User: The target is the bacteriocin immunity protein from Companilactobacillus.

Target sequence: MSNEKKMAELAKINELLEKLNKSVSKDDMSVKSAIQATYNQINKPEKDTQKYKQVPEAVQDLNRKLQNMAVAKKYHFSEEQNKVLNQLQSSSRGSLLGGSIGIINGAVFH

Starting minibinder sequence: SDPFEQFLKRQVELLVKDTSQYFVIQTRINNLIDEYMAKQAAAAAAAGDDDDAEDEIDEILEYADYLAEELERYIDEVLAQQ

The predicted pose of the binder on its target:
């Protein structure tokens, strides 16, 4: 995947995280905290190429936390929030599959 | 008559018996899509040269996008029948 496509994916992920955060009440502190932790994990590195590498793990961790809250009936996700979360997982697939290929092959430079 | 798409639809039908929460169903289905696509991508990388693998990965991503959209519609449909 080209660097331009990677940066577009990263921008989309951050946009979706902000949209999700705005849709959640500040009183729902566990959900807010999970979203913030995801954003911080992705954006902690200084270089955008390193931020992109954080995306698959960060999004998977967010989905796991939010899934657990839904199953425990601690939070009900609205239709809008469901759409944003679906787009978030869809937008992260490029980095997820790219990372899997690199790890499985073990040798990045041929 | 796509076998994997039909498998996903059967999983939706089973999951609805356990929960009516859209996000729980959606996440389980998306995780199945991701797992299947990761296996397809690994097989493509193992079988071809780097150029062929990139083209196959792009096709896998397009198929995953199709499945995610179709299953989003199907989850809505099945939940509406409850």
């Amino acid at each position: 995947m080209s660097n331009e496509k990677k940066m577009a994916e990263l921008a989309k992920i951050n946009e979706l995280l902000e949209k999700l955060n705005k849709s959640v009440s500040k009183d729902d502190m566990s959900v807010k905290s999970a979203i913030q932790a995801t954003y911080n994990q992705i954006n902690k590195p200084e270089k955008d190429t390193q931020k992109y590498k954080q995306v698959p793990e960060a999004v998977q961790d967010l989905n796991r936390k939010l899934q657990n809250m839904a199953v425990a009936k601690k939070y009900h996700f609205s239709e809008e929030q469901n759409k944003v979360l679906n787009q978030l997982q869809s937008s992260s697939r490029g980095s997820l599959l790219g990372g899997s290929i690199g790890i499985i092959n073990g040798a990045v430079f041929h | 008559s796509d076998p994997f798409e039909q498998f996903l639809k059967r999983q939706v039908e089973l999951l609805v018996k356990d929960t009516s929460q859209y996000f729980v169903i959606q996440t389980r289905i998306n995780n199945l899509i991701d797992e299947y696509m990761a296996k397809q991508a690994a097989a493509a990388a193992a079988a071809g040269d780097d150029d062929d693998a990139e083209d196959e990965i792009d096709e896998i991503l397009e198929y995953a996008d199709y499945l995610a959209e179709e299953l989003e519609r199907y989850i809505d449909e099945v939940l509406a029948q409850q």

Expert: Every structure and outcome here is a computed prediction, not a measurement.

User: Could N31D in the binder weaken the interaction with the target?

Expert: Yes, it is predicted to weaken it. In the binder's second helix, N31 hydrogen bonds to target Q89, and D31 does too. The contacts do not explain the loss, though a negative charge may be unwelcome here. N31 stays.

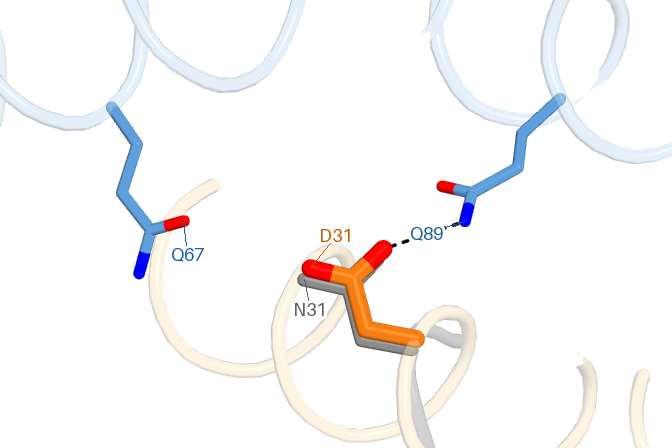
N31D beside target Q67 and Q89, with the old side chain in gray, the new one in orange and target residues in blue. Only one of the repeated predictions is pictured each time, with dashes for its possible hydrogen bonds; the description keeps to bonds found in a majority of the models.

User: Is the V24H mutant a weaker or stronger partner for the target?

Expert: Much weaker, the prediction suggests. V24, in helix 2, rests against target V71. Histidine lies against target Q67 instead, and binder Q21 loses its packing with target A70. Giving up a hydrophobic pairing probably accounts for the drop, so V24 stays.

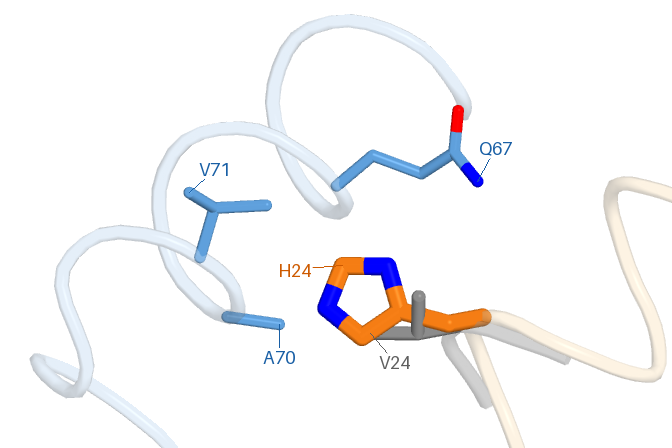
V24H with target Q67, A70 and V71.

User: Hypothetically, would Q26R make this binder worse at binding the target or better?

Expert: Worse, as modelled. Q26, in helix 2, hydrogen bonds to the backbone of target N82 and leans on N86. Arginine trades the backbone bond for bonds to target N86 and Q89, while binder N30 loses its own bond to N86. The new bonds seem not to repay the old ones, and the parent sequence keeps Q26.

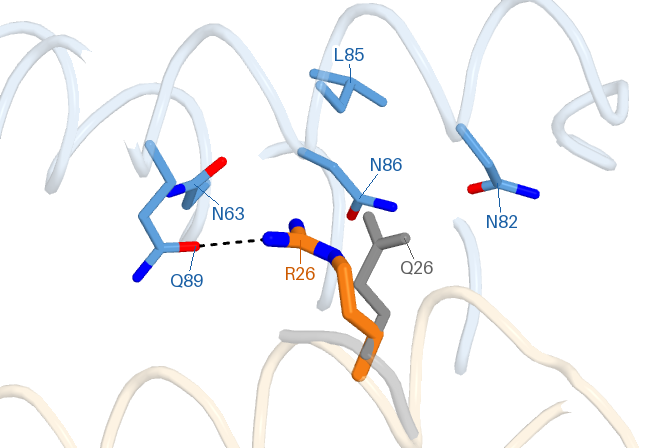
Q26R with target N82, L85, N86 and Q89.

User: Is binding gained or reduced with V24A?

Expert: Predicted binding is greatly reduced. The alanine's backbone hydrogen bonds to target Q67, but the contact with target V71 disappears. Histidine loses that contact too, which suggests that this position needs enough hydrophobic bulk to reach V71. The substitution is dropped.

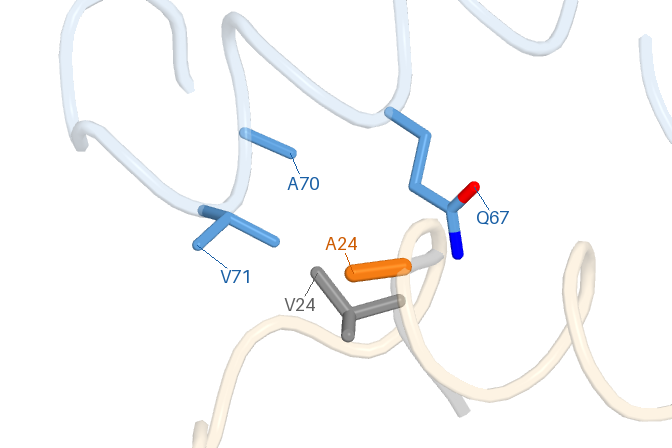
V24A with target Q67, A70 and V71.

User: Could L61M weaken the interaction?

Expert: Yes, a weaker interaction is expected. From helix 3, L61 fits against target R93, G94 and L97, whereas methionine meets only L97. Both are hydrophobic, but branched leucine may better fill the space beside the glycine. L61 remains.

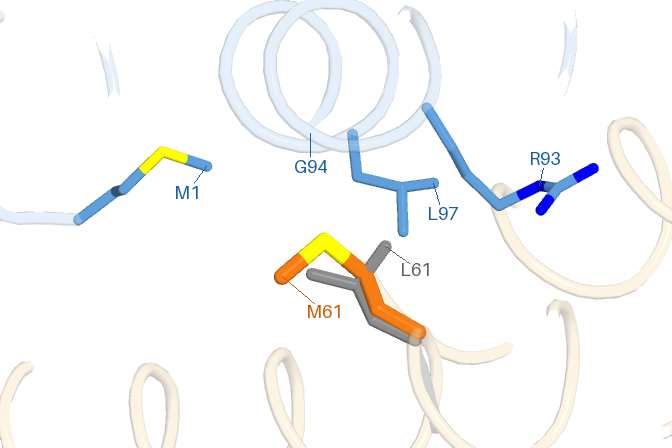
L61M with target M1, R93, G94 and L97.

User: Is the N30Q mutant a weaker or stronger partner?

Expert: Far weaker, by prediction. N30, in helix 2, hydrogen bonds to target N86 and R93 and lies against Q89. The mutant cannot be placed reliably on the target, so its contacts are unknown. An extra methylene may upset closely spaced polar contacts. The parent sequence is unchanged.

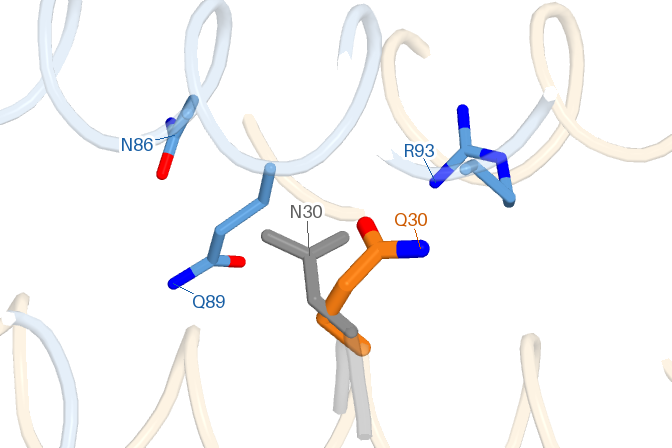
N30Q with target N86, Q89 and R93.

User: Would A38V, in principle, make binding worse or better?

Expert: Better, according to the prediction. A38, in helix 2, only grazes target L97, while valine packs against L96. Binder M37 also gains contact with target R93 and L96, and binder D65 forms a salt bridge with R93, although some contacts go, including binder E72's bond to target N86. The larger nonpolar side chain plausibly covers the leucine patch more fully. A38V joins the parent sequence.

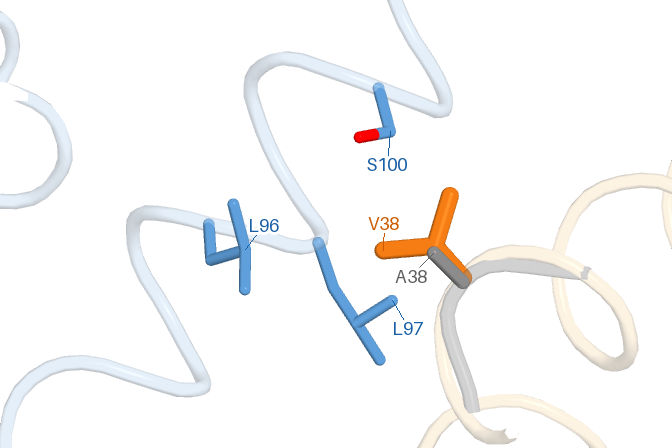
A38V with target L96, L97 and S100.

User: Is binding gained or reduced with Q26W?

Expert: Sharply reduced, as computed. Tryptophan spreads over target L85, N86 and Q89 and hydrogen bonds to N86, but gives up the bond to the N82 backbone. Binder N30 loses its bond to N86, and binder D65 its salt bridge. As with arginine, a larger side chain seems to disturb the polar network. Q26 stays.

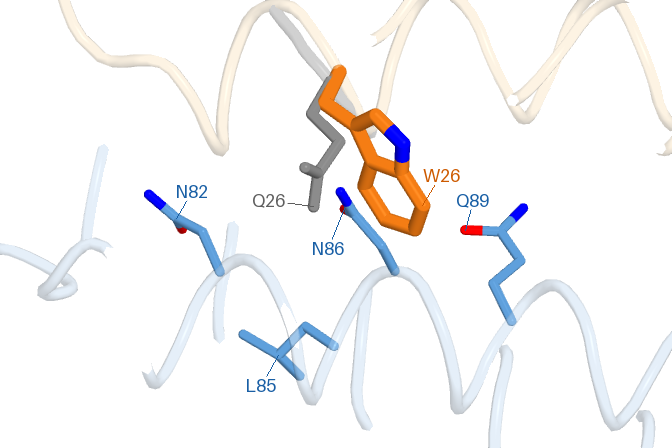
Q26W with target N82, L85, N86 and Q89.

User: Could L61Y weaken the interaction with the target?

Expert: Yes, that is the predicted result. Tyrosine touches target R93 and L97, as leucine does in the parent sequence, but binder N30 loses its bond to R93 and binder A41 its contact with L97. Together with L61M, this suggests that leucine's shape matters, and it is retained.

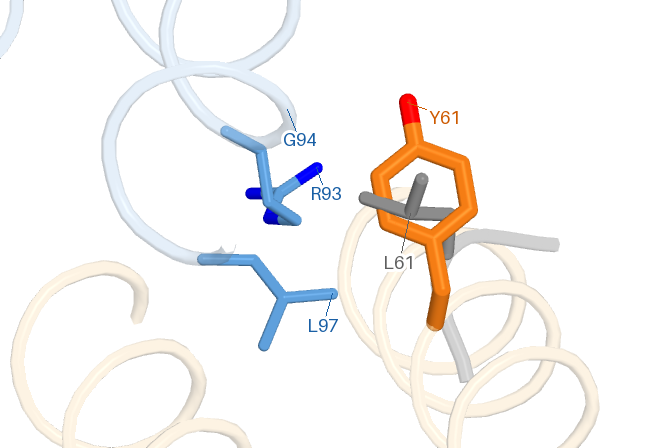
L61Y with target R93, G94 and L97.

User: Does M37Q make a weaker or stronger partner?

Expert: Weaker, it appears from the prediction. M37, in helix 2, lies across target R93, L96 and L97, and glutamine keeps only L97. A polar amide probably suits this greasy surface less well, despite contacts gained elsewhere. M37 is kept.

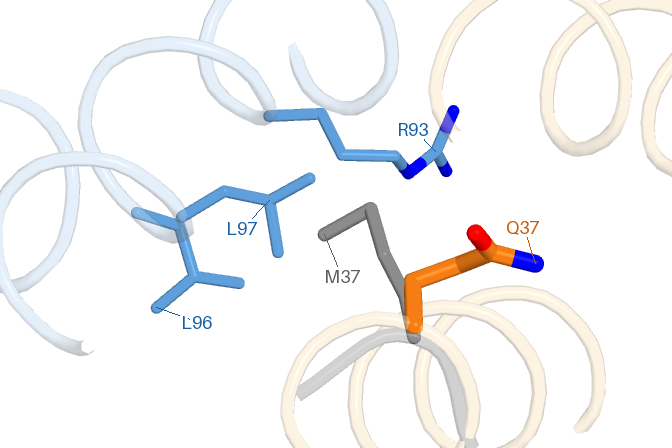
M37Q with target R93, L96 and L97.

User: Hypothetically, would A42I make binding worse or better?

Expert: Neither, as modelled. Alanine and isoleucine at this helix 2 position both touch target I104, so the added bulk finds no new partner. The parent sequence keeps A42.

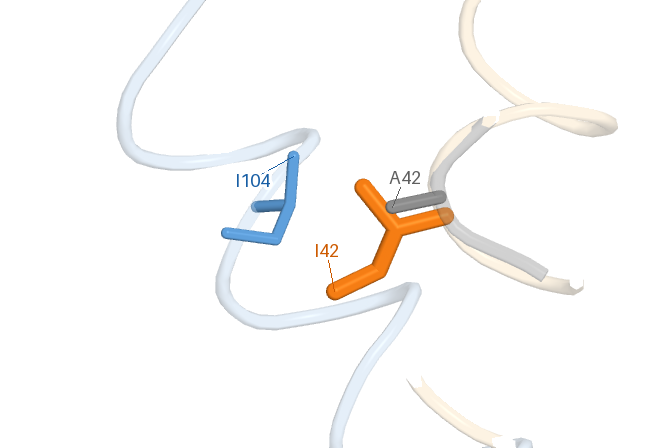
A42I with target I104.

User: Is binding gained or reduced with A68V and E72Q together?

Expert: A gain is predicted. Both sit in helix 3. Position 68 only skims target S90 and R93 as alanine, and N86 as well as valine. E72 hardly reaches target K83 and N86, whereas Q72 packs against N86 and hydrogen bonds to it. Binder A64 gains contact with target R93, while binder N30 loses its bond to R93 and M37 its packing with target R93 and L96. The amide pairing with N86 may help, but neither substitution is tested alone. Both carry forward.

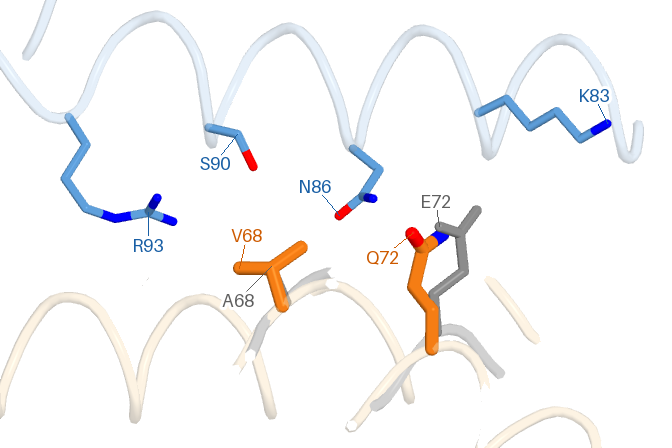
A68V and E72Q with target K83, N86, S90 and R93.

User: Could A45V weaken the interaction?

Expert: Unlikely; it is expected to stay similar. Either side chain rests on target I101 from helix 2, so alanine seems sufficient. A45 remains.

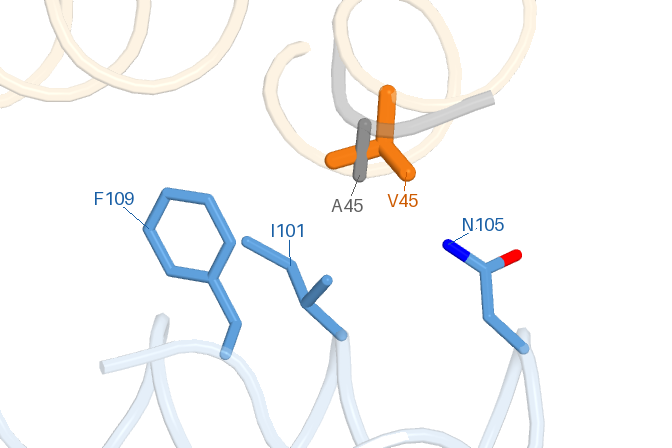
A45V with target I101, N105 and F109.

User: Is the mutant with V24I and N30W a weaker or stronger partner?

Expert: Much weaker, in the prediction. Isoleucine keeps target V71 and adds A70. Tryptophan keeps the bond to target N86 and the contact with Q89, and adds packing against L85 and N86. These contacts do not explain the drop. The N30Q result hints that position 30 dislikes larger residues, but either substitution could be responsible, and neither is kept.

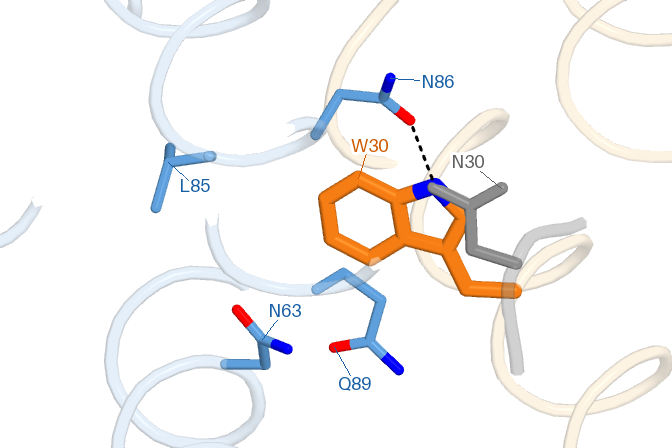
N30W with target N63, L85, N86 and Q89.

User: Would Y22K, hypothetically, make binding worse or better?

Expert: Better, as computed. Y22, early in helix 2, packs against target N82, which lysine scarcely reaches. Binder Q26 shifts its packing from target N86 to N82. Removing the ring may let Q26 settle beside the residue whose backbone it already bonds to, though the contacts leave the cause uncertain. Y22K enters the parent sequence.

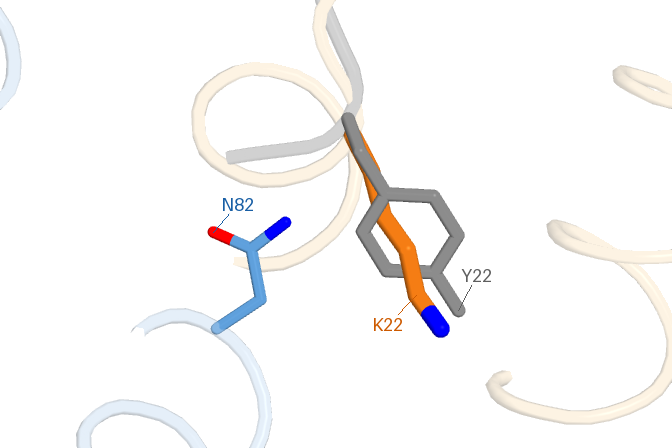
Y22K with target N82.

User: Is binding gained or reduced with I57V?

Expert: Neither; predicted binding is about the same. I57, in helix 3, touches target I101, and valine touches L97 instead. One hydrophobic contact apparently stands in for the other. I57 stays.

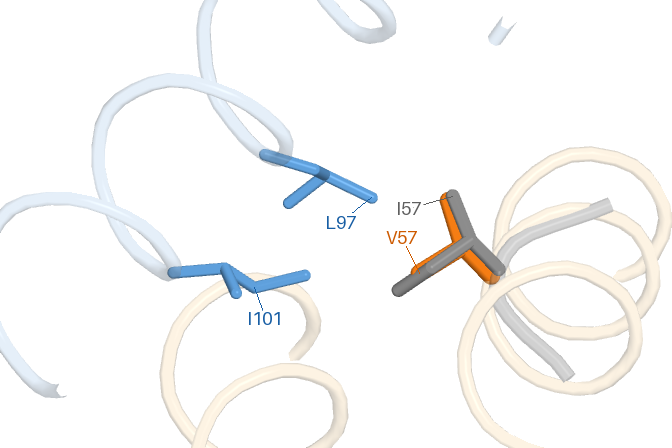
I57V with target L97 and I101.

User: Could F23D weaken the interaction with the target?

Expert: Yes, it is predicted to weaken it severely. F23, in helix 2, nestles among target L66, Q67, F77 and L85, and aspartate retains only F77. Binder Q21 also loses its packing with target A70, and binder Q26 both its bond and its packing with target N82. A small charged group probably leaves this largely hydrophobic pocket underfilled and is costly to bury. F23 is retained.

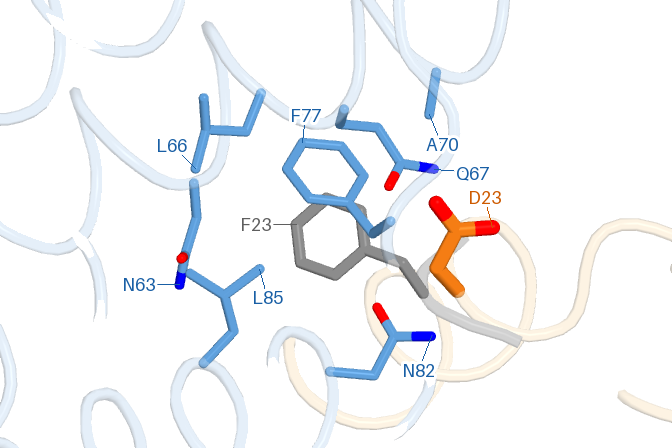
F23D with target L66, Q67, A70, F77, N82 and L85.

User: Which design is best overall?

Expert: The one carrying Y22K, A38V, A68V and E72Q. It is predicted to bind far better than the starting design, and its interface is modelled with confidence.

Final sequence: SDPFEQFLKRQVELLVKDTSQKFVIQTRINNLIDEYMVKQAAAAAAAGDDDDAEDEIDEILEYADYLVEELQRYIDEVLAQQ

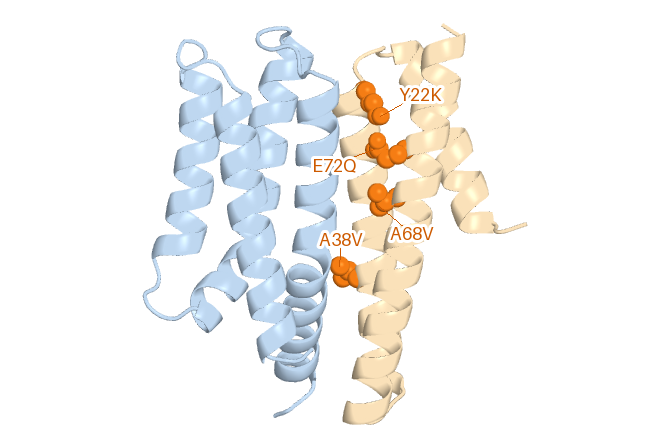
The whole final complex, with the target in pale blue, the binder in pale orange and the side chains that differ from the start as orange spheres.

User: What does this target want from a binder?

Expert: The predictions favor two hydrophobic patches with a polar network between them. At one end, the binder's aromatic F23 sits among target L66, Q67, F77 and L85, and binder V24 reaches target V71. At the other, nonpolar M37, V38 and L61 on the binder cover the surface around target L96 and L97, with valine preferred to alanine at 38, and leucine to methionine or tyrosine at 61. Binder positions 42, 45 and 57 accept the aliphatic swaps tried, without benefit.

In the middle, the predictions favor neutral amides on the binder: Q26 for the backbone of target N82, N30 for target N86 and N31 for target Q89. Binder Q72, favored in combination with V68, also bonds to N86, while binder D34 and D65 pair their negative charges with target R93. At binder position 22, lysine is preferred to tyrosine despite making less contact.

The changes to avoid in the binder are aspartate at 23 or 31, side chains at 24 that lose target V71, a polar amide at 37, and larger residues at 26 or, probably, 30. In this polar stretch, extra contacts alone do not bring better predicted binding.